Q: The target is a STAS domain-containing protein from Gammaproteobacteria, possibly just one domain of it: MSLELVEPGHFKLSGIINFETAPVIELQGRKLLESTSEDRWEISLRGVSQADSSALSVCLSWVRLAREHNKSICFSSMPVKLKALAQVCGIQGLINSVSCLAE

The starting design is an 82-residue minibinder: SLQELIRRVWRHLGSKPSVPVMLVAMKGLAKEYPERREEGEEAAEILRKALLEGRPLTKKERKKVRKVLRKAGFKVEDDDDQ

The two are predicted to dock like this:
Amino acid sequence: MSLELVEPGHFKLSGIINFETAPVIELQGRKLLESTSEDRWEISLRGVSQADSSALSVCLSWVRLAREHNKSICFSSMPVKLKALAQVCGIQGLINSVSCLAE
Amino acid sequence: SLQELIRRVWRHLGSKPSVPVMLVAMKGLAKEYPERREEGEEAAEILRKALLEGRPLTKKERKKVRKVLRKAGFKVEDDDDQ
């Protein structure tokens, strides 16, 4: 139920994300990301089994973290429901801008 | 229940992850209750700004959101820091 390193610069977020679990997930992921030397953080959400819109706050926190460290960041395999919640929240443009390209 | 979800999220609304959860709720309320649509959209805009800025709501912003929730019939706690 946290962010894990899969390969250099590639991470996988897994588990259940809601407003009660999100603070711990964000903090633990922050520590992992800060400990890596790669210039690019690619984060897969394929392992996320349940998420409410609090996951968007976690993602945005890691976007800000990447910016602070002059790293690039992208998210892949974002659940369709979470993309729909981003649109409801009015941040679809920002979420799209940090989506990994399929090339 | 929705009332219990609102109460739990309200208790944590000072935390960053609760902001987008409440934002979705406000958008839903604006759709469900057309007579409160303007108020619901105003509260949603407050929450969206806080989400984008990565900050908690101010006391004034929190009061506005509480007012919308109470007008929609939800029981939410008063703030101790008025």
């Amino acid at each position: 139920m946290s962010l894990e390193l899969v390969e250099p610069g590639h991470f996988k977020l897994s588990g259940i994300i809601n407003f009660e679990t999100a603070p711990v997930i964000e903090l633990q992921g922050r520590k992992l990301l800060e400990s890596t030397s790669e210039d690019r953080w690619e984060i897969s959400l394929r392992g996320v089994s349940q998420a409410d819109s609090s996951a968007l706050s976690v993602c945005l926190s890691w976007v800000r973290l990447a910016r602070e460290h002059n790293k690039s960041i992208c998210f892949s395999s974002m659940p369709v429901k979470l993309k729909a919640l981003a649109q409801v929240c009015g941040i679809q443009g920002l979420i799209n801008s940090v989506s990994c390209l399929a090339e | 229940s929705l009332q219990e979800l609102i109460r739990r999220v309200w208790r944590h609304l000072g935390s960053k992850p609760s902001v987008p959860v409440m934002l979705v709720a406000m958008k839903g309320l604006a759709k469900e209750y057309p007579e409160r649509r303007e108020e619901g959209e105003e509260a949603a805009e407050i929450l969206r700004k806080a989400l984008l800025e990565g900050r908690p709501l101010t006391k004034k912003e929190r009061k506005k959101v509480r007012k919308v929730l109470r007008k929609a019939g939800f029981k939410v706690e008063d703030d101790d820091d008025q």

How does it sit on the target?

A: Every structure here is modelled, so each effect on binding is a prediction rather than a measurement. In the binder's first helix, Arg8, Val9 and His12 gather around target Phe19. Its second helix runs across target Ser53, Ser54 and Ser57 and reaches Leu85, Val88 and Cys89. Its third helix brings Leu51 and Leu52 to the patch around target Leu60, Arg64 and Ile91.

Q: How would you describe the impact of the first substitution, valine 9 to glutamate?

A: Strongly negative, most likely. Binder Val9 rests against target Phe19, and with glutamate there is no reliable bound arrangement. A carboxylate probably makes a poor partner for that nonpolar ring. The start remains the running best.

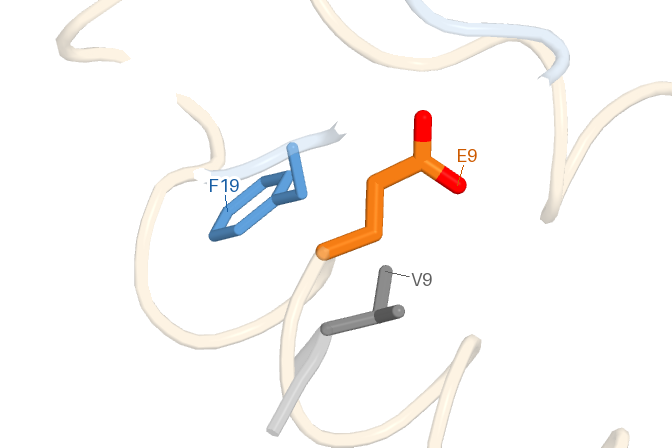
Valine 9 to glutamate beside target Phe19, with the old side chain gray, the new one orange and target residues blue. The close-ups each come from a single predicted structure, whose polar contacts are dashed; the description keeps to bonds found in a majority of the models.

Q: Characterise the binding outcome of glycine 54 to isoleucine.

A: Impaired binding is predicted. In a binder loop, Gly54 only grazes target Arg64. Isoleucine packs against target Leu60 and Arg64 and adds a backbone hydrogen bond to the latter. However, binder Leu52 loses its own bond to Arg64, while Arg48 and Leu51 leave target Gly90 and Ser57, respectively. The local gain seems to cost more nearby.

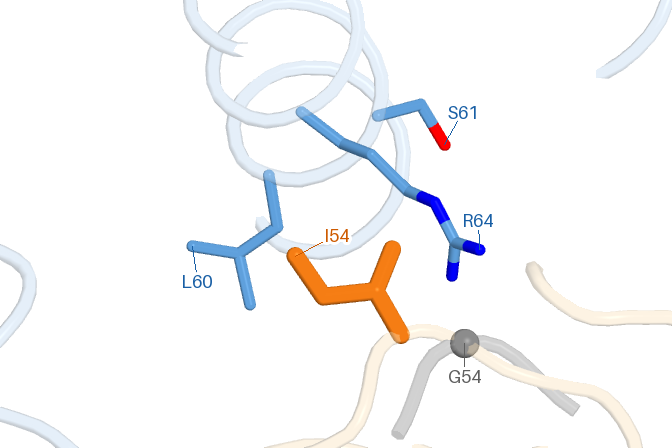
Glycine 54 to isoleucine, with target Leu60, Ser61 and Arg64.

Q: Suppose arginine 8 to phenylalanine is introduced. What happens to binding?

A: It probably weakens sharply. Phenylalanine still meets target Phe19 but cannot keep arginine's salt bridge to target Glu20. Binder Val9 also loses target Phe19, and binder Val24 loses target Val88. Ring packing apparently cannot replace the charge pair.

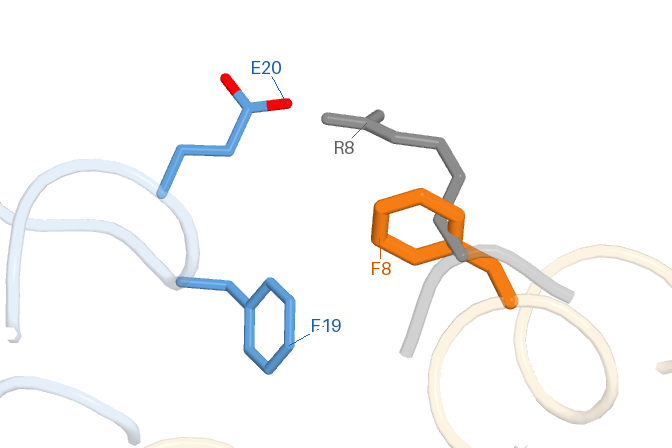
Arginine 8 to phenylalanine, with target Phe19 and Glu20.

Q: How does proline 20 to glutamine affect the bound state?

A: It is predicted to be greatly destabilised. In the binder's second helix, Pro20 lies against target Ser53 and Ser57, with a backbone hydrogen bond to Ser53. The variant has no convincing placement, perhaps because a long, flexible side chain fits this close approach poorly.

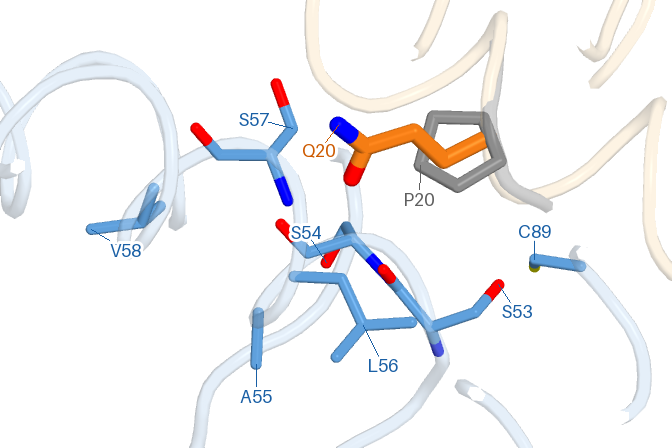
Proline 20 to glutamine, overlaid on the earlier pose near target Ser53 and Ser57.

Q: Would leucine 51 to tyrosine disrupt binding?

A: Yes, severe disruption is expected. Binder Leu51 nestles among target Ser57, Leu60 and Ile91, and the variant cannot be placed with confidence. Tyrosine may be too bulky for this largely nonpolar site.

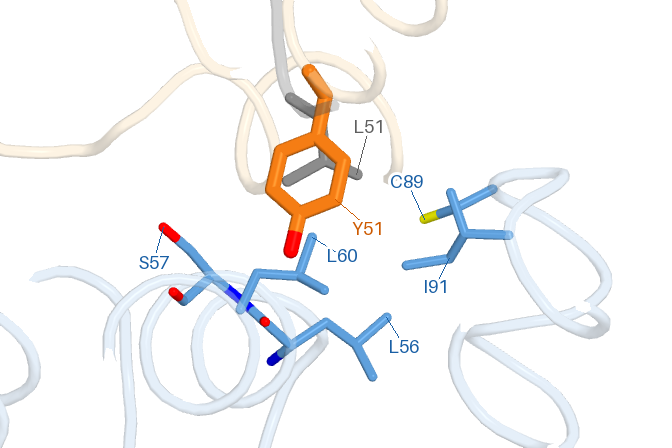
Leucine 51 to tyrosine, overlaid on the earlier pose near target Ser57, Leu60 and Ile91.

Q: What is the impact of combining leucine 23 to glutamine, leucine 52 to tyrosine and glycine 54 to alanine?

A: Very negative, most likely. Binder Leu23 and Leu52 normally cover target Cys89 and Ile91, respectively, with Gly54 at the edge. No dependable complex emerges. Losing the leucines' packing is a plausible cause, but the substitutions cannot be judged separately.

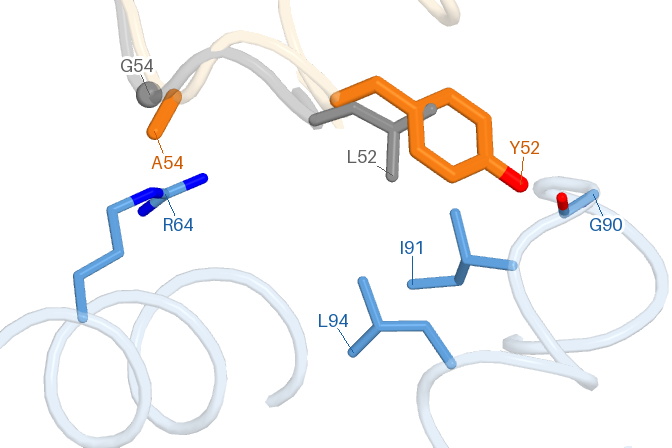
Leucine 52 to tyrosine and glycine 54 to alanine, overlaid on the earlier pose near target Arg64 and Ile91.

Q: Characterise the outcome of arginine 8 to asparagine with arginine 48 to isoleucine.

A: Predicted binding is badly impaired, with no clear placement. Asparagine cannot form the salt bridge to target Glu20, and isoleucine replaces the third-helix side chain lying over target Gly90. Either could matter.

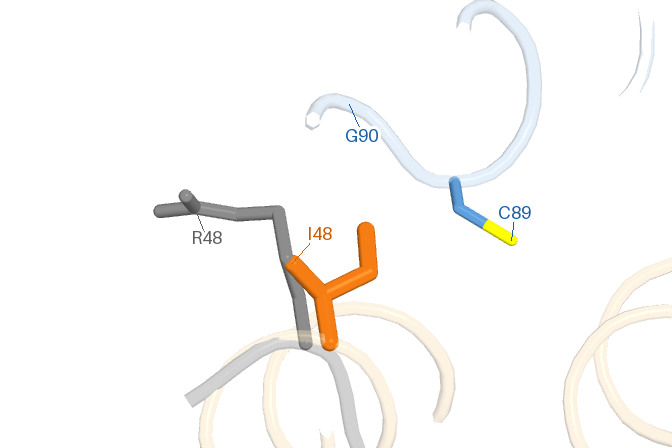
Arginine 48 to isoleucine, overlaid on the earlier pose near target Cys89 and Gly90.

Q: Suppose a step brings serine 18 to valine, arginine 48 to glycine and leucine 51 to phenylalanine. What happens?

A: Binding probably becomes much weaker. Binder Ser18 only brushes target Phe19, but glycine removes the side chain covering target Gly90, and phenylalanine may crowd Leu51's site. The bound geometry is too uncertain to say more.

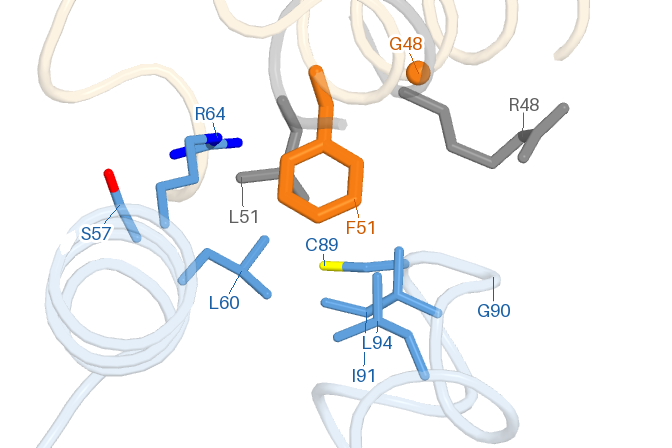
Leucine 51 to phenylalanine and arginine 48 to glycine, overlaid on the earlier pose near target Leu60, Gly90 and Ile91.

Q: How do serine 18 to tryptophan and leucine 51 to threonine affect the bound state?

A: It is heavily destabilised in the prediction, and no trustworthy arrangement appears. Tryptophan adds considerable bulk near target Phe19, while the shorter, more polar threonine may fail to cover target Leu60 and Ile91.

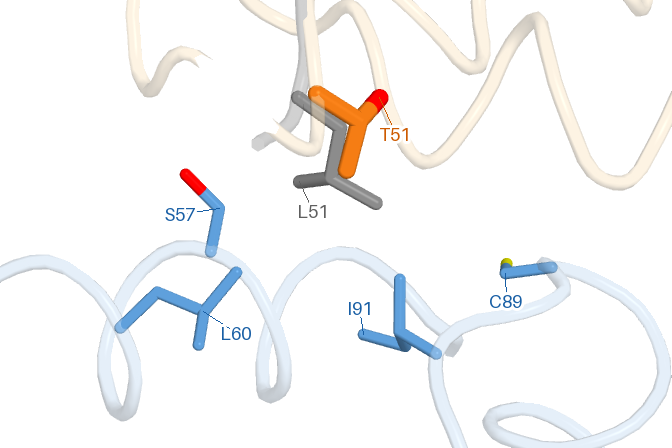
Leucine 51 to threonine, overlaid on the earlier pose near target Leu60 and Ile91.

Q: Would glycine 54 to lysine disrupt binding?

A: Yes, most likely severely. The binder's position becomes uncertain. Lysine could repel nearby target Arg64, and since isoleucine also fares worse, this loop may prefer glycine's small size or backbone freedom.

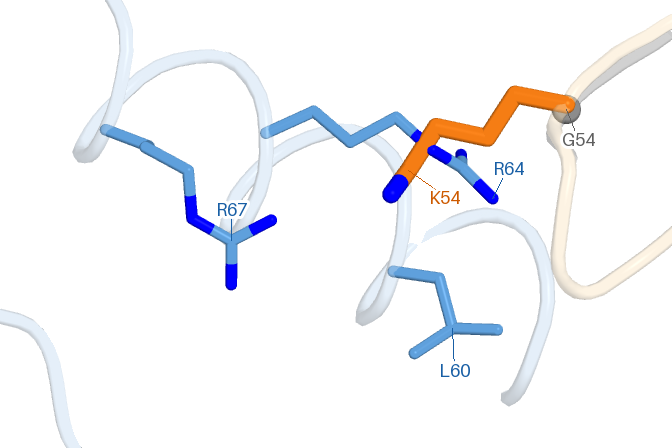
Glycine 54 to lysine, overlaid on the earlier pose near target Leu60, Arg64 and Arg67.

Q: How would you describe the impact of arginine 8 to tryptophan with valine 21 to serine?

A: Strongly negative, most likely, with no reliable complex. Tryptophan lacks the charge that pairs with target Glu20, and serine offers less packing surface than binder Val21 presents to target Ser54. Both may contribute.

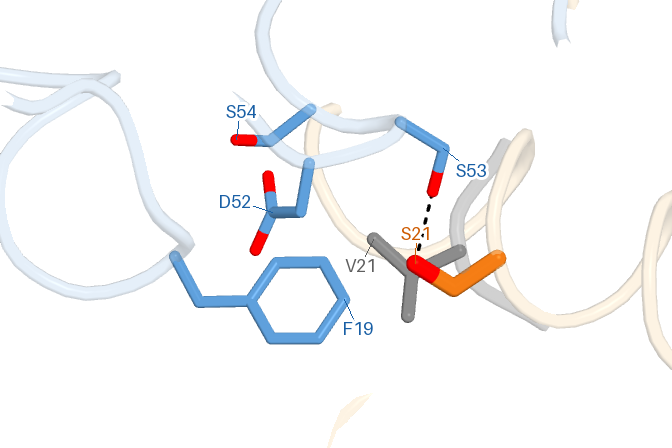
Valine 21 to serine, with target Phe19, Asp52, Ser53 and Ser54.

Q: Characterise the binding outcome of serine 18 to alanine.

A: Improved binding is predicted, making this the running best. Where serine skims target Phe19, alanine packs against it, and binder Pro17 gains contact with target Ser54. Dropping the hydroxyl plausibly suits the aromatic neighbour, and alanine also favors helices.

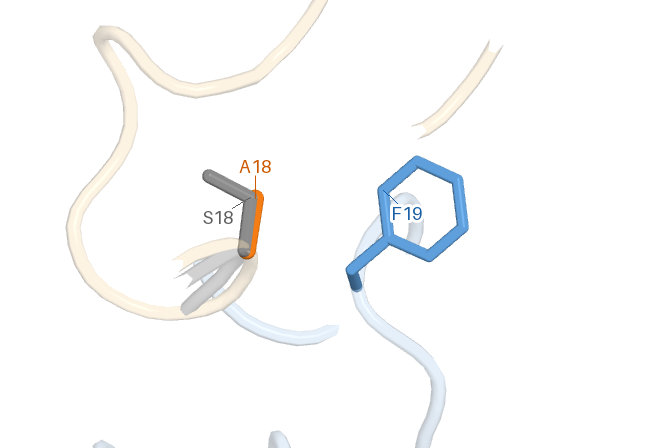
Serine 18 to alanine beside target Phe19.

Q: Suppose lysine 16 to alanine and proline 17 to methionine are added. What happens to binding?

A: It likely improves, and both join Ala18 in the running best. Binder Met17 keeps proline's contacts with target Ala22 and Pro23, trading Ser54 for Glu26, Ser57 and Val58. Binder Ala16 gives up a backbone hydrogen bond to target Ser57 but removes a positive charge near target Arg64. Binder Leu51 also gains target Cys89. Broader packing or reduced repulsion could explain the gain.

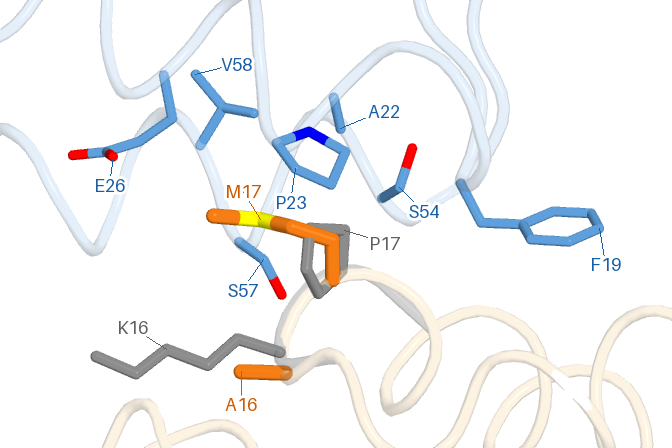
Proline 17 to methionine and lysine 16 to alanine, with target Ala22, Pro23, Glu26, Ser57 and Val58.

Q: How do histidine 12 to methionine and serine 15 to isoleucine affect the bound state?

A: It is predicted to be greatly destabilised. Binder Met12 keeps target Phe19 but loses histidine's contact with Glu20. At binder loop position 15, either residue scarcely reaches target Pro23. These modest differences do not explain so large a drop.

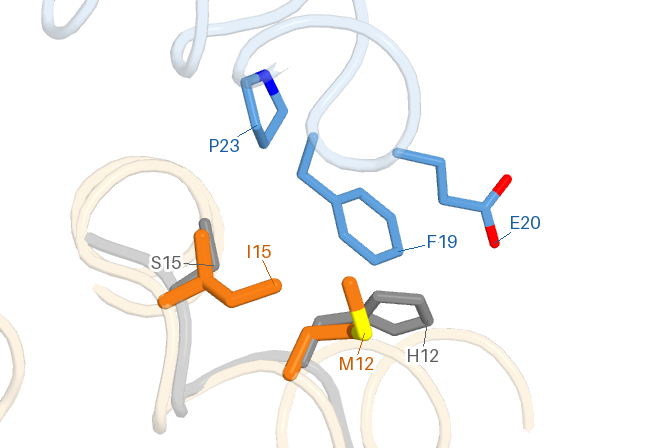
Histidine 12 to methionine and serine 15 to isoleucine, with target Phe19, Glu20 and Pro23.

Q: Would valine 9 to leucine, alanine 18 to proline and proline 20 to alanine disrupt binding?

A: Yes, weaker binding is expected. Binder Leu9 and Pro18 both still meet target Phe19. Binder Ala20 keeps its packing and backbone bond with target Ser53 but loses Ser57. That loss may matter, as may moving a proline within the helix.

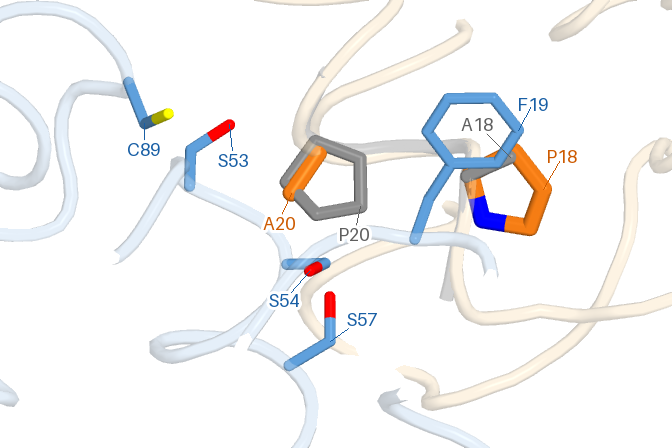
Proline 20 to alanine and alanine 18 to proline, with target Phe19, Ser53 and Ser57.

Q: What is the impact of leucine 5 to phenylalanine, alanine 16 to lysine and methionine 17 to histidine?

A: Positive, most likely, and all three enter the running best. Binder His17 keeps methionine's packing partners and adds a hydrogen bond to target Ser57. The restored Lys16 hydrogen-bonds to target Ser61, although it sits near the like charges of target Arg30 and Arg64. Binder Phe5, like leucine, hardly reaches target Phe19. Binder Ala18 and Leu51 lose their packing with target Phe19 and Cys89, respectively. The new bonds may outweigh these costs, but no substitution is isolated.

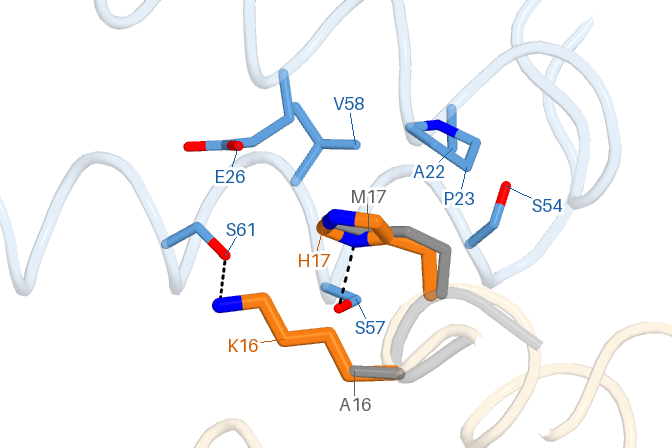
Methionine 17 to histidine and alanine 16 to lysine, with target Glu26, Ser57, Val58 and Ser61.

Q: Characterise the outcome of histidine 17 to asparagine with leucine 52 to glutamate.

A: Predicted binding is severely impaired, and the placement is unresolved. Asparagine may fill less of the space between target Pro23 and Val58, while glutamate puts a charge where leucine covers target Ile91.

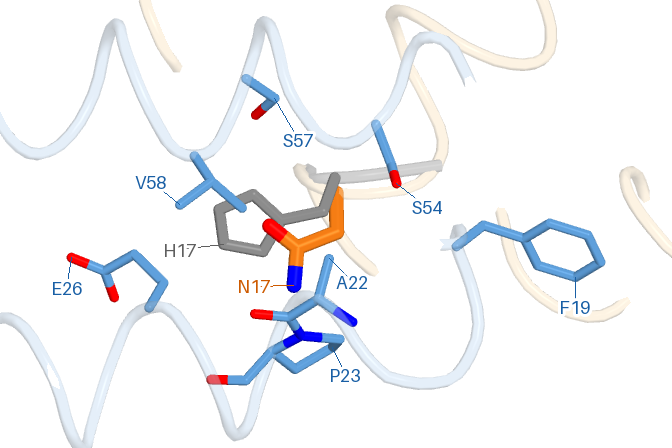
Histidine 17 to asparagine, overlaid on the earlier pose near target Pro23, Glu26, Ser57 and Val58.

Q: Suppose valine 21 to histidine and leucine 51 to tyrosine are introduced. What happens?

A: Binding probably weakens greatly, despite new contacts. Binder His21 hydrogen-bonds to target Asp52, Tyr51 bonds to the backbone of target Ser53, and binder Lys16 and His17 gain polar interactions with target Glu26. Yet binder positions 20 and 21 lose their backbone bonds to Ser53, and Pro20 leaves target Ser57. The larger side chains may unseat the second helix.

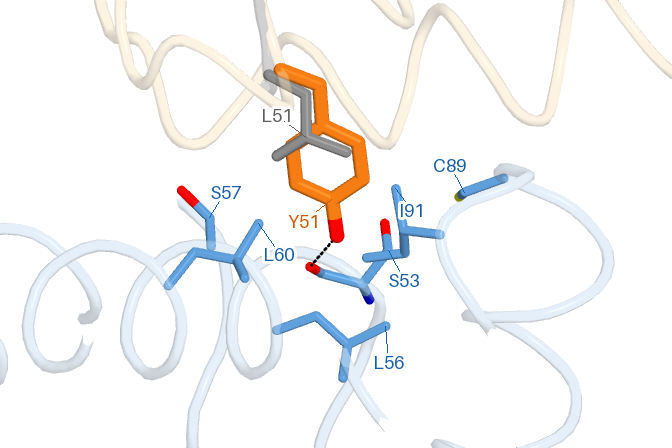
Leucine 51 to tyrosine, with target Ser53, Ser57, Leu60, Cys89 and Ile91.

Q: How do arginine 8 to leucine, valine 9 to alanine and leucine 51 to glutamine affect the bound state?

A: It is expected to be far less stable, with no credible arrangement. The step removes the charge facing target Glu20, trims the side chain beside target Phe19 and puts a polar amide near target Leu60 and Ile91. Any of these could hurt.

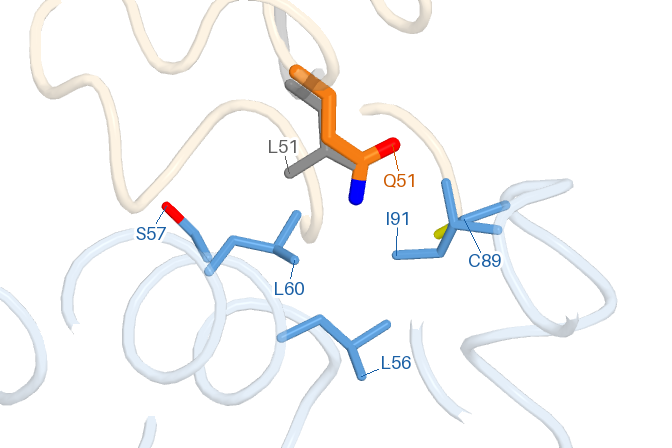
Leucine 51 to glutamine, overlaid on the earlier pose near target Leu60 and Ile91.

Q: Which design is best overall?

A: It differs from the start by leucine 5 to phenylalanine, proline 17 to histidine and serine 18 to alanine. Its predicted binding is far better, and its interface is modelled with confidence: SLQEFIRRVWRHLGSKHAVPVMLVAMKGLAKEYPERREEGEEAAEILRKALLEGRPLTKKERKKVRKVLRKAGFKVEDDDDQ

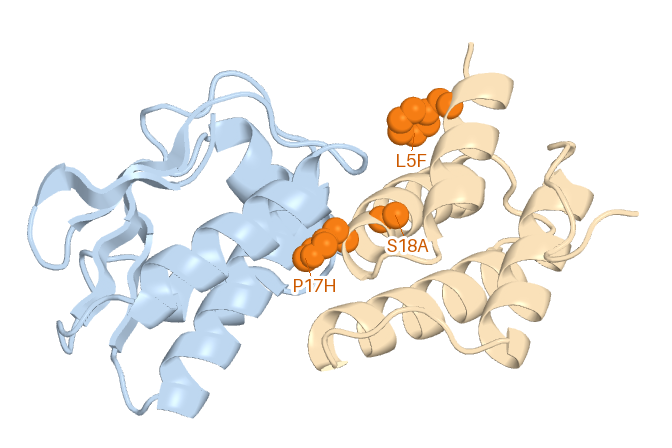
The final complex, with the target pale blue, the binder pale orange and side chains that differ from the start as orange spheres.

Q: What does this target want from a binder?

A: The predictions favor surrounding target Phe19 with binder Arg8, Val9, His12 and Val21, with arginine's charge paired to target Glu20. A small alanine suits binder position 18, the only gain traced to a single substitution. At position 17, methionine or histidine reaches across toward target Ser57 and Val58, and histidine adds a hydrogen bond, though each arrives with other changes.

They also favor compact Pro20 and Val21 holding the binder close to target Ser53, and aliphatic Leu23, Val24, Leu51 and Leu52 covering target Leu60, Leu85, Val88, Cys89 and Ile91. In the binder, they argue against removing Arg8's charge, placing glutamate at 9 or glutamine at 20, making Leu51 aromatic or polar, and enlarging Gly54. Extra contacts appear to be a poor trade when they displace the backbone hydrogen bonds to target Ser53.